Substitutions in an antibody Fv against a DUF2750 protein

The starting design is an antibody Fv that sits against a largely helical face of a DUF2750 domain-containing protein from Chitinophaga. All structures and changes in binding described here are computed, not measured.

Target sequence: MISEKEINALINQDANIRFEYTVKRIADFELVWVIEKAEKFILLGDNFGNYIFPIWPFKEFAEIFCVGEYADCRVSSIPLDEFLEVDIPHFREQGFKMSLFPLSTGKGGVVDIEMFLGVLGEELDKY

Starting design: VH: QVQLQQPGAELVKPGASVKLSCKASGYISATTAIHWVKQRPGRGLEWIGRIILGFGRAKYNEKFKSKATLTVDKPSSTAYMQLSSLTSEDSAVYYCARFEFGLTISTVYWGQGTTLTVSS VL: QAVVTQESALTTSPGETVTLTCRSSTGASRGRYYFNWVQEKPDHLFTGLIGGGTNRIPGVPARFSGSLIGDKAALTITGAQTEDEAIYFCALYYSSQWVFGGGTKLTVL

The predicted pose of the binder on its target:
Amino acid sequence: MISEKEINALINQDANIRFEYTVKRIADFELVWVIEKAEKFILLGDNFGNYIFPIWPFKEFAEIFCVGEYADCRVSSIPLDEFLEVDIPHFREQGFKMSLFPLSTGKGGVVDIEMFLGVLGEELDKY
Amino acid sequence: QVQLQQPGAELVKPGASVKLSCKASGYISATTAIHWVKQRPGRGLEWIGRIILGFGRAKYNEKFKSKATLTVDKPSSTAYMQLSSLTSEDSAVYYCARFEFGLTISTVYWGQGTTLTVSS
Amino acid sequence: QAVVTQESALTTSPGETVTLTCRSSTGASRGRYYFNWVQEKPDHLFTGLIGGGTNRIPGVPARFSGSLIGDKAALTITGAQTEDEAIYFCALYYSSQWVFGGGTKLTVL
């Protein structure tokens, strides 16, 4: 569980800080938080036709995202190793990009899957 | 396409340790997992654990946590399973396998298996 | 701990349709489940047949098909042949682990 003070500190940070925070927390807690609707993962889109898979470091941050058109989404978690073994290959095949800790205001960094895996691997090596 | 190469047989004495190898060749990604499976006659198949090659992350069946240790040599794409304190109960065929989900299983291969005999 | 249950043995005849079943004790109520079917022939020859419950692996004869109904998986052989005599394992991915059923010995007489 994450405090309200930490929540407020992180949601006001820029995308690079939220990205680094997310990698560290996923590596530490070995959970990936996602949103679903009708038992399907929610994807975001960009203005270029890319599909973007959003993830969050904690449940509370994913819940904050679930407003407006996402108000009826359900937050769930995926164990990190299952995400790597099962979901990453599917995203690669589908050509998805990723966003770590996006905000409902539309501000969020978009990264390629291989960049995410590289940064995560470096963080996991610290343990 | 992925191929998994295992030695055919190992003969070891009780109380010793053995390190079984599984060399993966062909198309491999960092998230590829190598799974290990034990087969004894009349006992079916038992999942021992798996290791994710690019991260060296292992997960074990609780039954095997004190028996097996999974490692990887990333440059050679070779997974290893060390079995310790061998007894006759460890005599079995040990397979490595690569499994994929929600996609074609055409990229999933079984090794030929290593027959381990623990005998004095 | 999940338990995967299969028939221990089934008998069929050449040309007949036979269905093998696979059931998980935990069902699909927690996390994600993926069923796979694997054939074992003599001399420890393992061949993947069906992935993701329904996807026939390239090179596998068209008489093999997989289906899912709730928390059950089924392998159907339409027009069984004598070479289909083998042991068929259901393999379930669940909670970052694989769980094997006990295997079904199919006899074709």

Binder residues carry H: for the heavy chain or L: for the light chain, and target residues have no prefix. Numbering is sequential along each chain.

H:R50 forms salt bridges with D81 and E85, H:R57 with E30 and D81, and L:R32 with E82 and D87. H:T31 and H:F55 lie on a patch around L84 and L117. H:A33, H:H35 and H:F101 meet E85, while L:Y34 and L:Y93 rest against V86. Each trial is compared with the parent sequence, the best design up to that point.

1. What happens when H:R57->H in CDR-H2 is combined with L:Y34->F in CDR-L1? Result: The variant ranks far worse. Histidine hydrogen bonds to E30 but gives up arginine's salt bridges with E30 and D81 and its contact with L124. A new salt bridge from H:K74 to D125 does not make up the difference. Since L:F34 meets V86 as the tyrosine does, the lost positive charge is the likelier cause, although the pair is not tested separately.

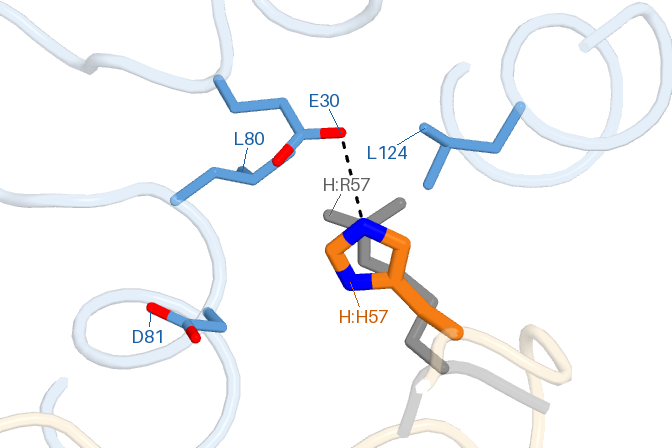
H:R57->H near E30, L80, D81 and L124, with the old side chain in gray, the new one in orange and target residues in blue. The close-ups each come from a single predicted structure, whose polar contacts are dashed; some don't hold up in repeat predictions, and the text doesn't count them.

2. How does H:A33->R in CDR-H1 fare? Result: This design is expected to be a much weaker binder. Alanine fits against E85, whereas the arginine variant cannot be placed reliably on the target. A positive charge beside glutamate looks attractive, but there may be no room for so long a side chain.

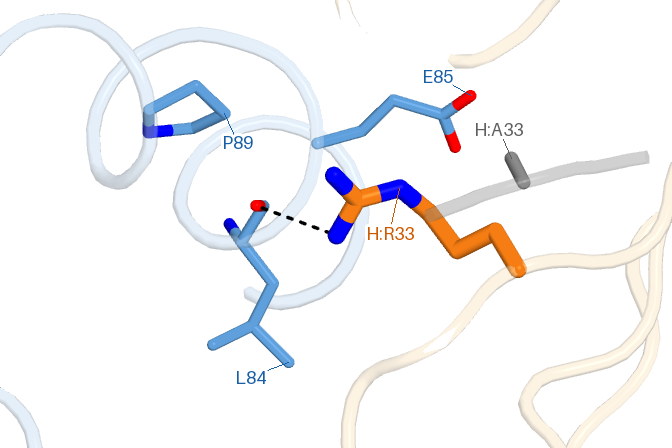
H:A33->R beside L84, E85 and P89.

3. What does H:A58->T do in CDR-H2? Result: It ranks better and is carried forward in the parent sequence. Neither alanine nor threonine keeps steady contact with the target, though a hydrogen bond appears between H:S29 and R92. The branched threonine may adjust the shape of its loop, but the contacts do not establish a cause.

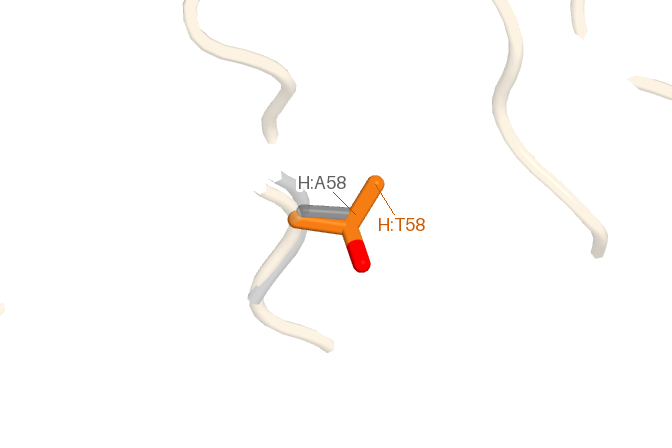
H:A58->T, with no target residue close enough to draw.

4. What follows from making H:I28->T and H:A33->P together in CDR-H1? Result: The pair ranks worse. H:28 makes no lasting target contact in either form. Proline loses alanine's contact with E85, and H:H35 and H:F101 also let go of that glutamate. New contacts from H:F55 to L120 and H:T104 to E93 do not compensate. Proline's constrained backbone may disturb the fit around E85, though H:I28->T could contribute.

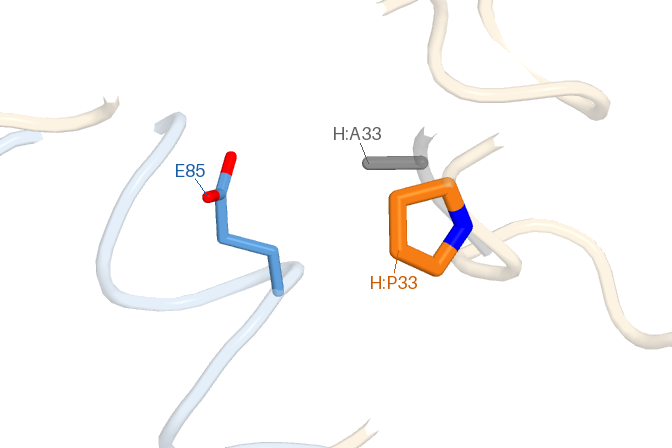
H:A33->P next to E85.

5. How does the design respond to H:F55->V in CDR-H2? Result: A much weaker binder is expected. Phenylalanine spans L84, L117, G121 and L124, but valine reaches only L124. H:A33 and H:H35 lose E85 and H:S29 loses R92, while H:R50 adds packing against E85. Valine is hydrophobic too, but it seems too short to cover this helical patch, where the absence of a side chain on G121 may leave room for a ring.

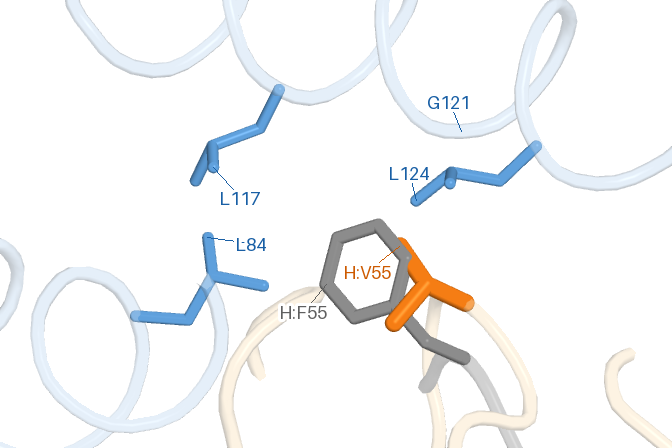
H:F55->V among L84, L117, G121 and L124.

6. What is the effect of H:F55->K at the same position? Result: It ranks far worse. No dependable bound arrangement emerges, so lysine's contacts are unknown. Replacing a flat ring with a flexible, charged chain probably suits the leucines of this patch poorly.

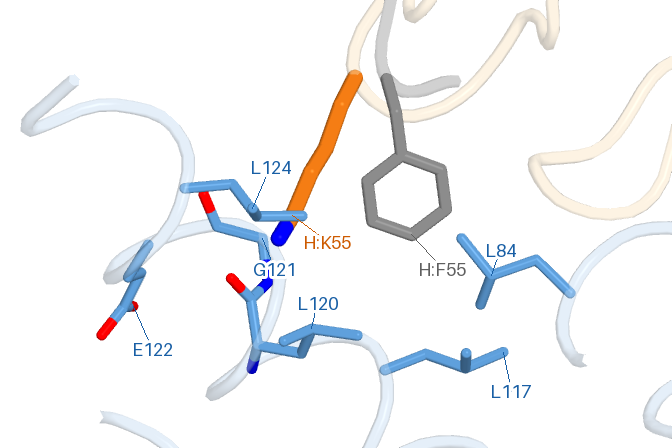
H:F55->K laid onto the parent's pose, with L84, L117, L120, G121, E122 and L124.

7. Where does H:Y27->R in CDR-H1 leave the design? Result: It ranks about the same, and the parent sequence stays. Tyrosine only grazes R92, and arginine finds no steady partner. This peripheral position appears to contribute little with either side chain.

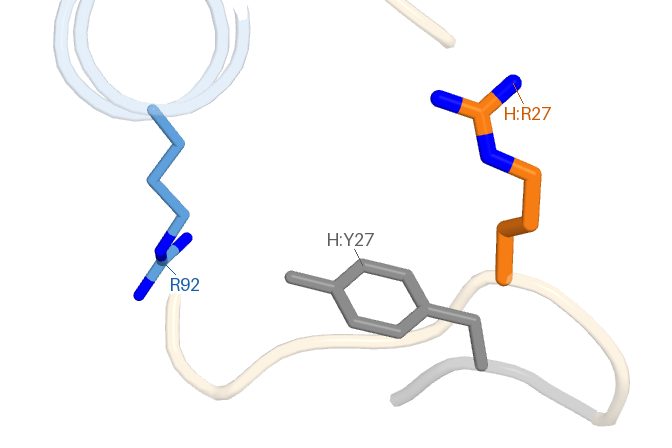
H:Y27->R near R92.

8. What comes of H:S29->G, also in CDR-H1? Result: Predicted binding is essentially unchanged, and the substitution is not kept. Glycine loses serine's hydrogen bond to R92 at no evident cost. That bond is therefore an unlikely explanation for the gain in trial 3.

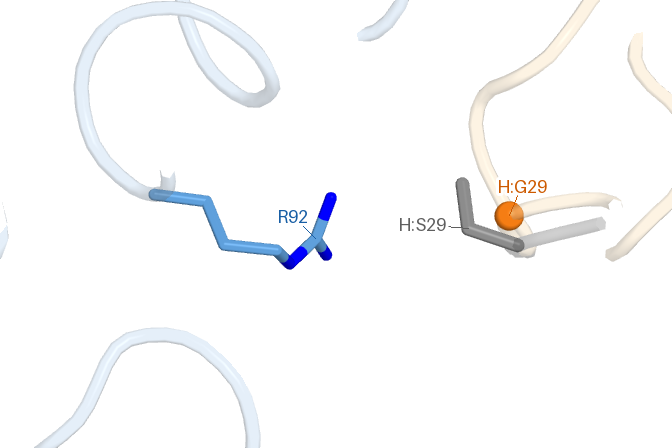
H:S29->G beside R92.

9. How does L:S96->F in CDR-L3 compare with the parent sequence? Result: The variant is expected to be a much weaker binder. Serine lightly brushes P79 and E82. Phenylalanine settles against P79, and the bond from H:S29 to R92 disappears. These changes do not explain so large a drop, though a bulky nonpolar ring may be hard to accommodate beside the charged E82.

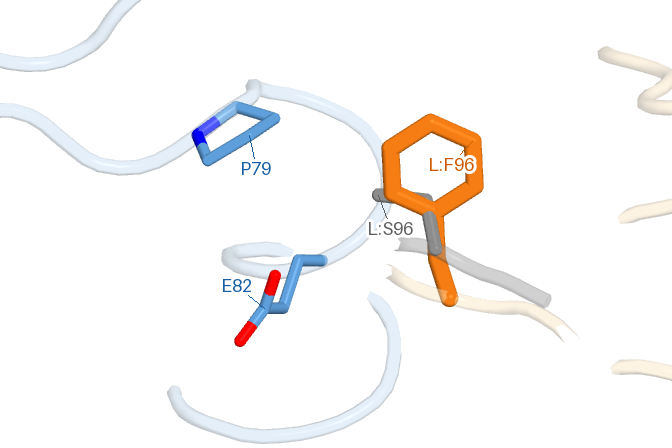
L:S96->F with P79 and E82.

10. What happens with L:R32->N in CDR-L1? Result: The design ranks worse. Arginine lies along E82 and forms salt bridges with E82 and D87, while asparagine holds no steady contact. The short, neutral amide apparently lacks the reach and charge that these acidic residues favor.

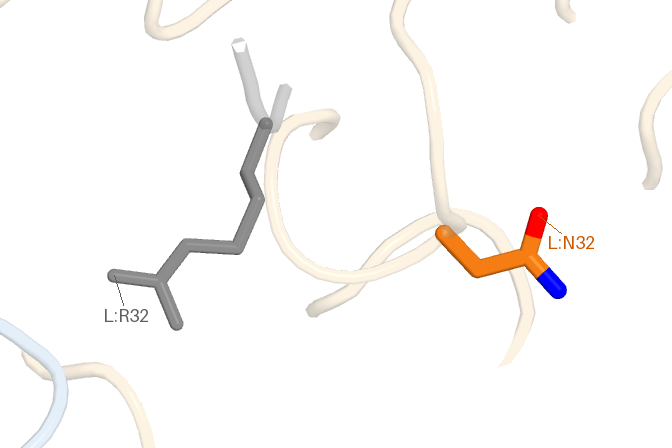
L:R32->N, with the old binder laid onto the new pose and no target residue near enough to draw.

11. What does H:R57->N do on its own? Result: It ranks far worse. Asparagine hydrogen bonds to D81, but the salt bridges to E30 and D81 are gone, and new packing of H:I52 against L84 does not offset them. Together with trial 1, this suggests that a hydrogen bond cannot stand in for a long, positive side chain linking the target's loop and helix.

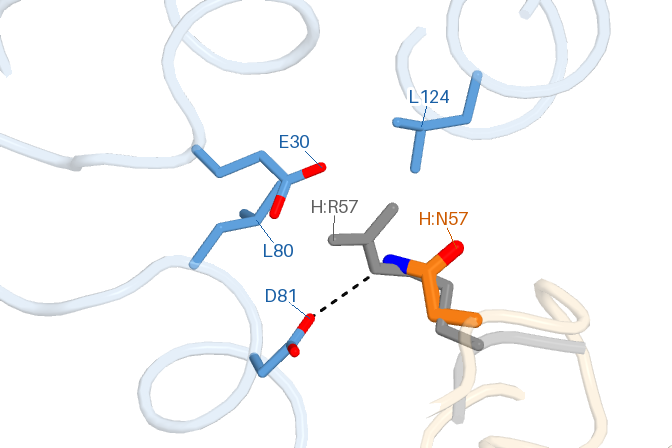
H:R57->N near E30, L80, D81 and L124.

12. How do H:S29->D and H:A33->V fare together? Result: They rank about level with the parent sequence and are not carried forward. Aspartate turns the hydrogen bond with R92 into a salt bridge. Valine makes only glancing contact with E85, where alanine fits closely, and H:H35 loses its bond to that residue. A gain and a loss may cancel, or both substitutions may matter little.

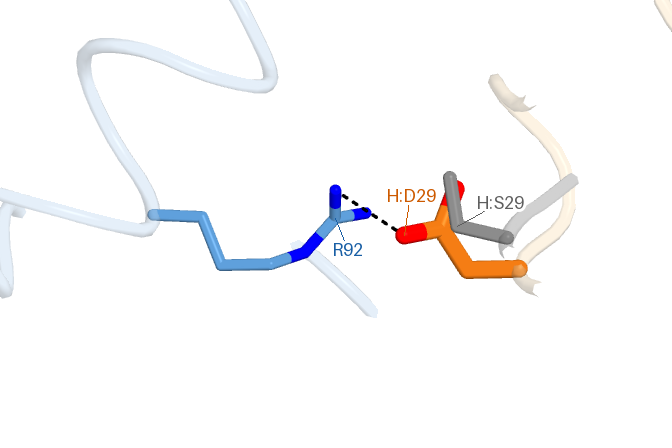
H:S29->D next to R92.

13. What is the effect of L:Y93->Q in CDR-L3? Result: A weaker binder is expected. In the parent, tyrosine rests against E82 and V86 and hydrogen bonds to E85. Glutamine only skims E85, and H:F101 also loses its packing against E85 and V86. The broad aromatic ring probably supplies a surface for this helix that a flexible amide cannot.

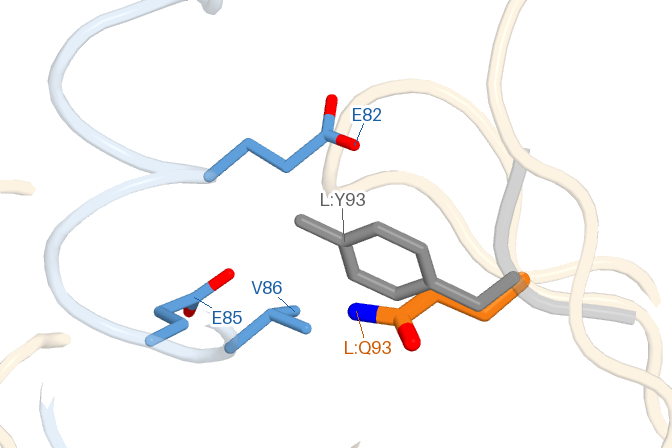
L:Y93->Q with E82, E85 and V86.

14. How does the design respond to L:R32->L? Result: It ranks worse. Leucine keeps none of arginine's contacts with E82 and D87, and H:S29 loses R92. Nearby L:R30 takes over the salt bridges, yet the design does not recover. As both a polar and a nonpolar replacement fall short, a positive charge at L:32 itself seems to matter.

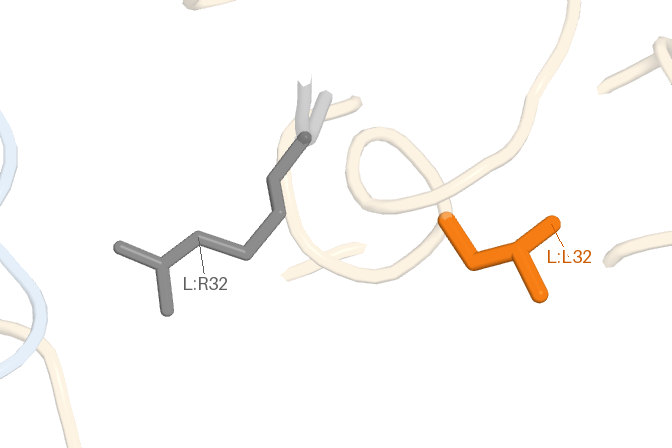
L:R32->L, with the old binder laid onto the new pose and no target residue within drawing range.

15. What follows from pairing L:Y93->W with L:W98->L in CDR-L3? Result: The variant is expected to be a stronger binder, and both substitutions enter the parent sequence. L:W93 lies against E82, E85 and V86, trading tyrosine's hydrogen bond for packing, while L:98 gives up a faint contact with E85. Elsewhere, H:I52 meets E85, H:F55 reaches L120 and H:K74 forms a salt bridge with D125, although H:H35 and H:F101 lose E85. The smaller leucine may make room for the larger ring, but neither substitution can be credited alone.

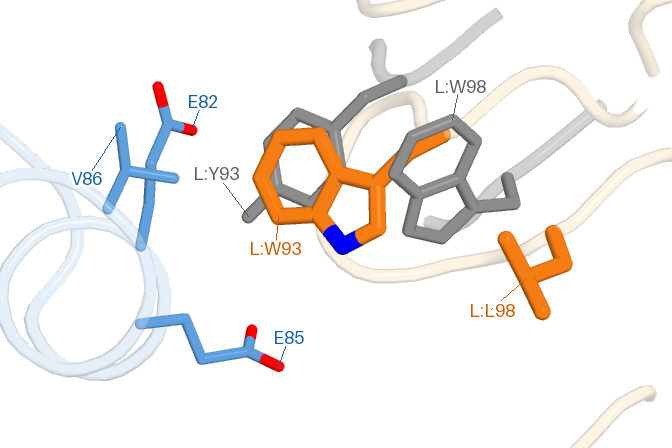
L:Y93->W and L:W98->L with E82, E85 and V86.

16. What comes of H:T107->Y in CDR-H3? Result: It ranks better and is kept. Neither threonine nor tyrosine makes steady contact with the target, though H:T31 gains a hydrogen bond to R92. An indirect effect on loop shape is possible, but the contacts leave the gain largely unexplained.

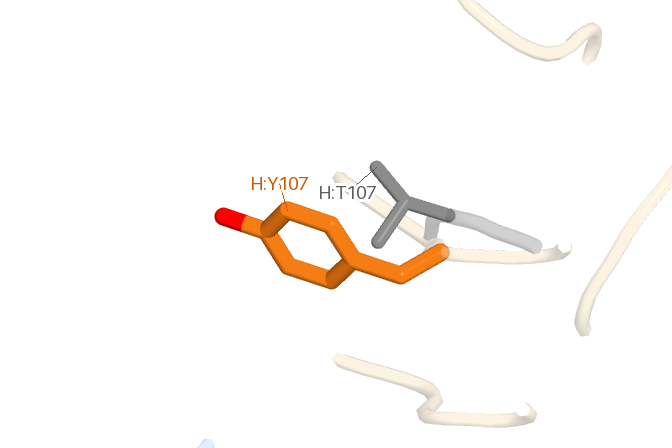
H:T107->Y, with no target residue close enough to show.

The best design carries H:A58->T, H:T107->Y, L:Y93->W and L:W98->L. It ranks far better than the start, and its interface is predicted with confidence.

Final design: VH: QVQLQQPGAELVKPGASVKLSCKASGYISATTAIHWVKQRPGRGLEWIGRIILGFGRTKYNEKFKSKATLTVDKPSSTAYMQLSSLTSEDSAVYYCARFEFGLTISYVYWGQGTTLTVSS VL: QAVVTQESALTTSPGETVTLTCRSSTGASRGRYYFNWVQEKPDHLFTGLIGGGTNRIPGVPARFSGSLIGDKAALTITGAQTEDEAIYFCALWYSSQLVFGGGTKLTVL

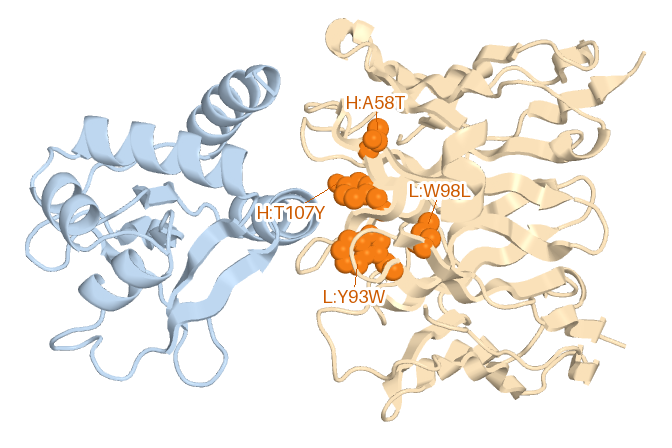
The whole final complex, with the target in pale blue, the binder in pale orange and side chains that differ from the start as orange spheres.

Against this target, the predictions favor long, positive side chains facing the acidic residues: arginine at H:57 for E30 and D81, and at L:32 for E82 and D87. They also favor aromatic rings against the helices, with phenylalanine at H:55 over the leucines around G121 and tryptophan at L:93, tested together with leucine at L:98, over E85 and V86.

The final model also includes H:R50 paired with D81 and E85, H:K74 with D125, H:T31 against L84, I88 and L117, and CDR-H3 along P89, H90, E93 and Q94, though no trial substitutes these contacting residues. Threonine at H:58 and tyrosine at H:107 are favored without steady target contact, while H:27 and H:29 tolerate the replacements tried.

The predictions argue against neutral replacements at H:57 or L:32, a short or charged side chain at H:55, loss of the ring at L:93 and a bulky ring at L:96. At H:33, they favor keeping a small residue and avoiding arginine and probably proline.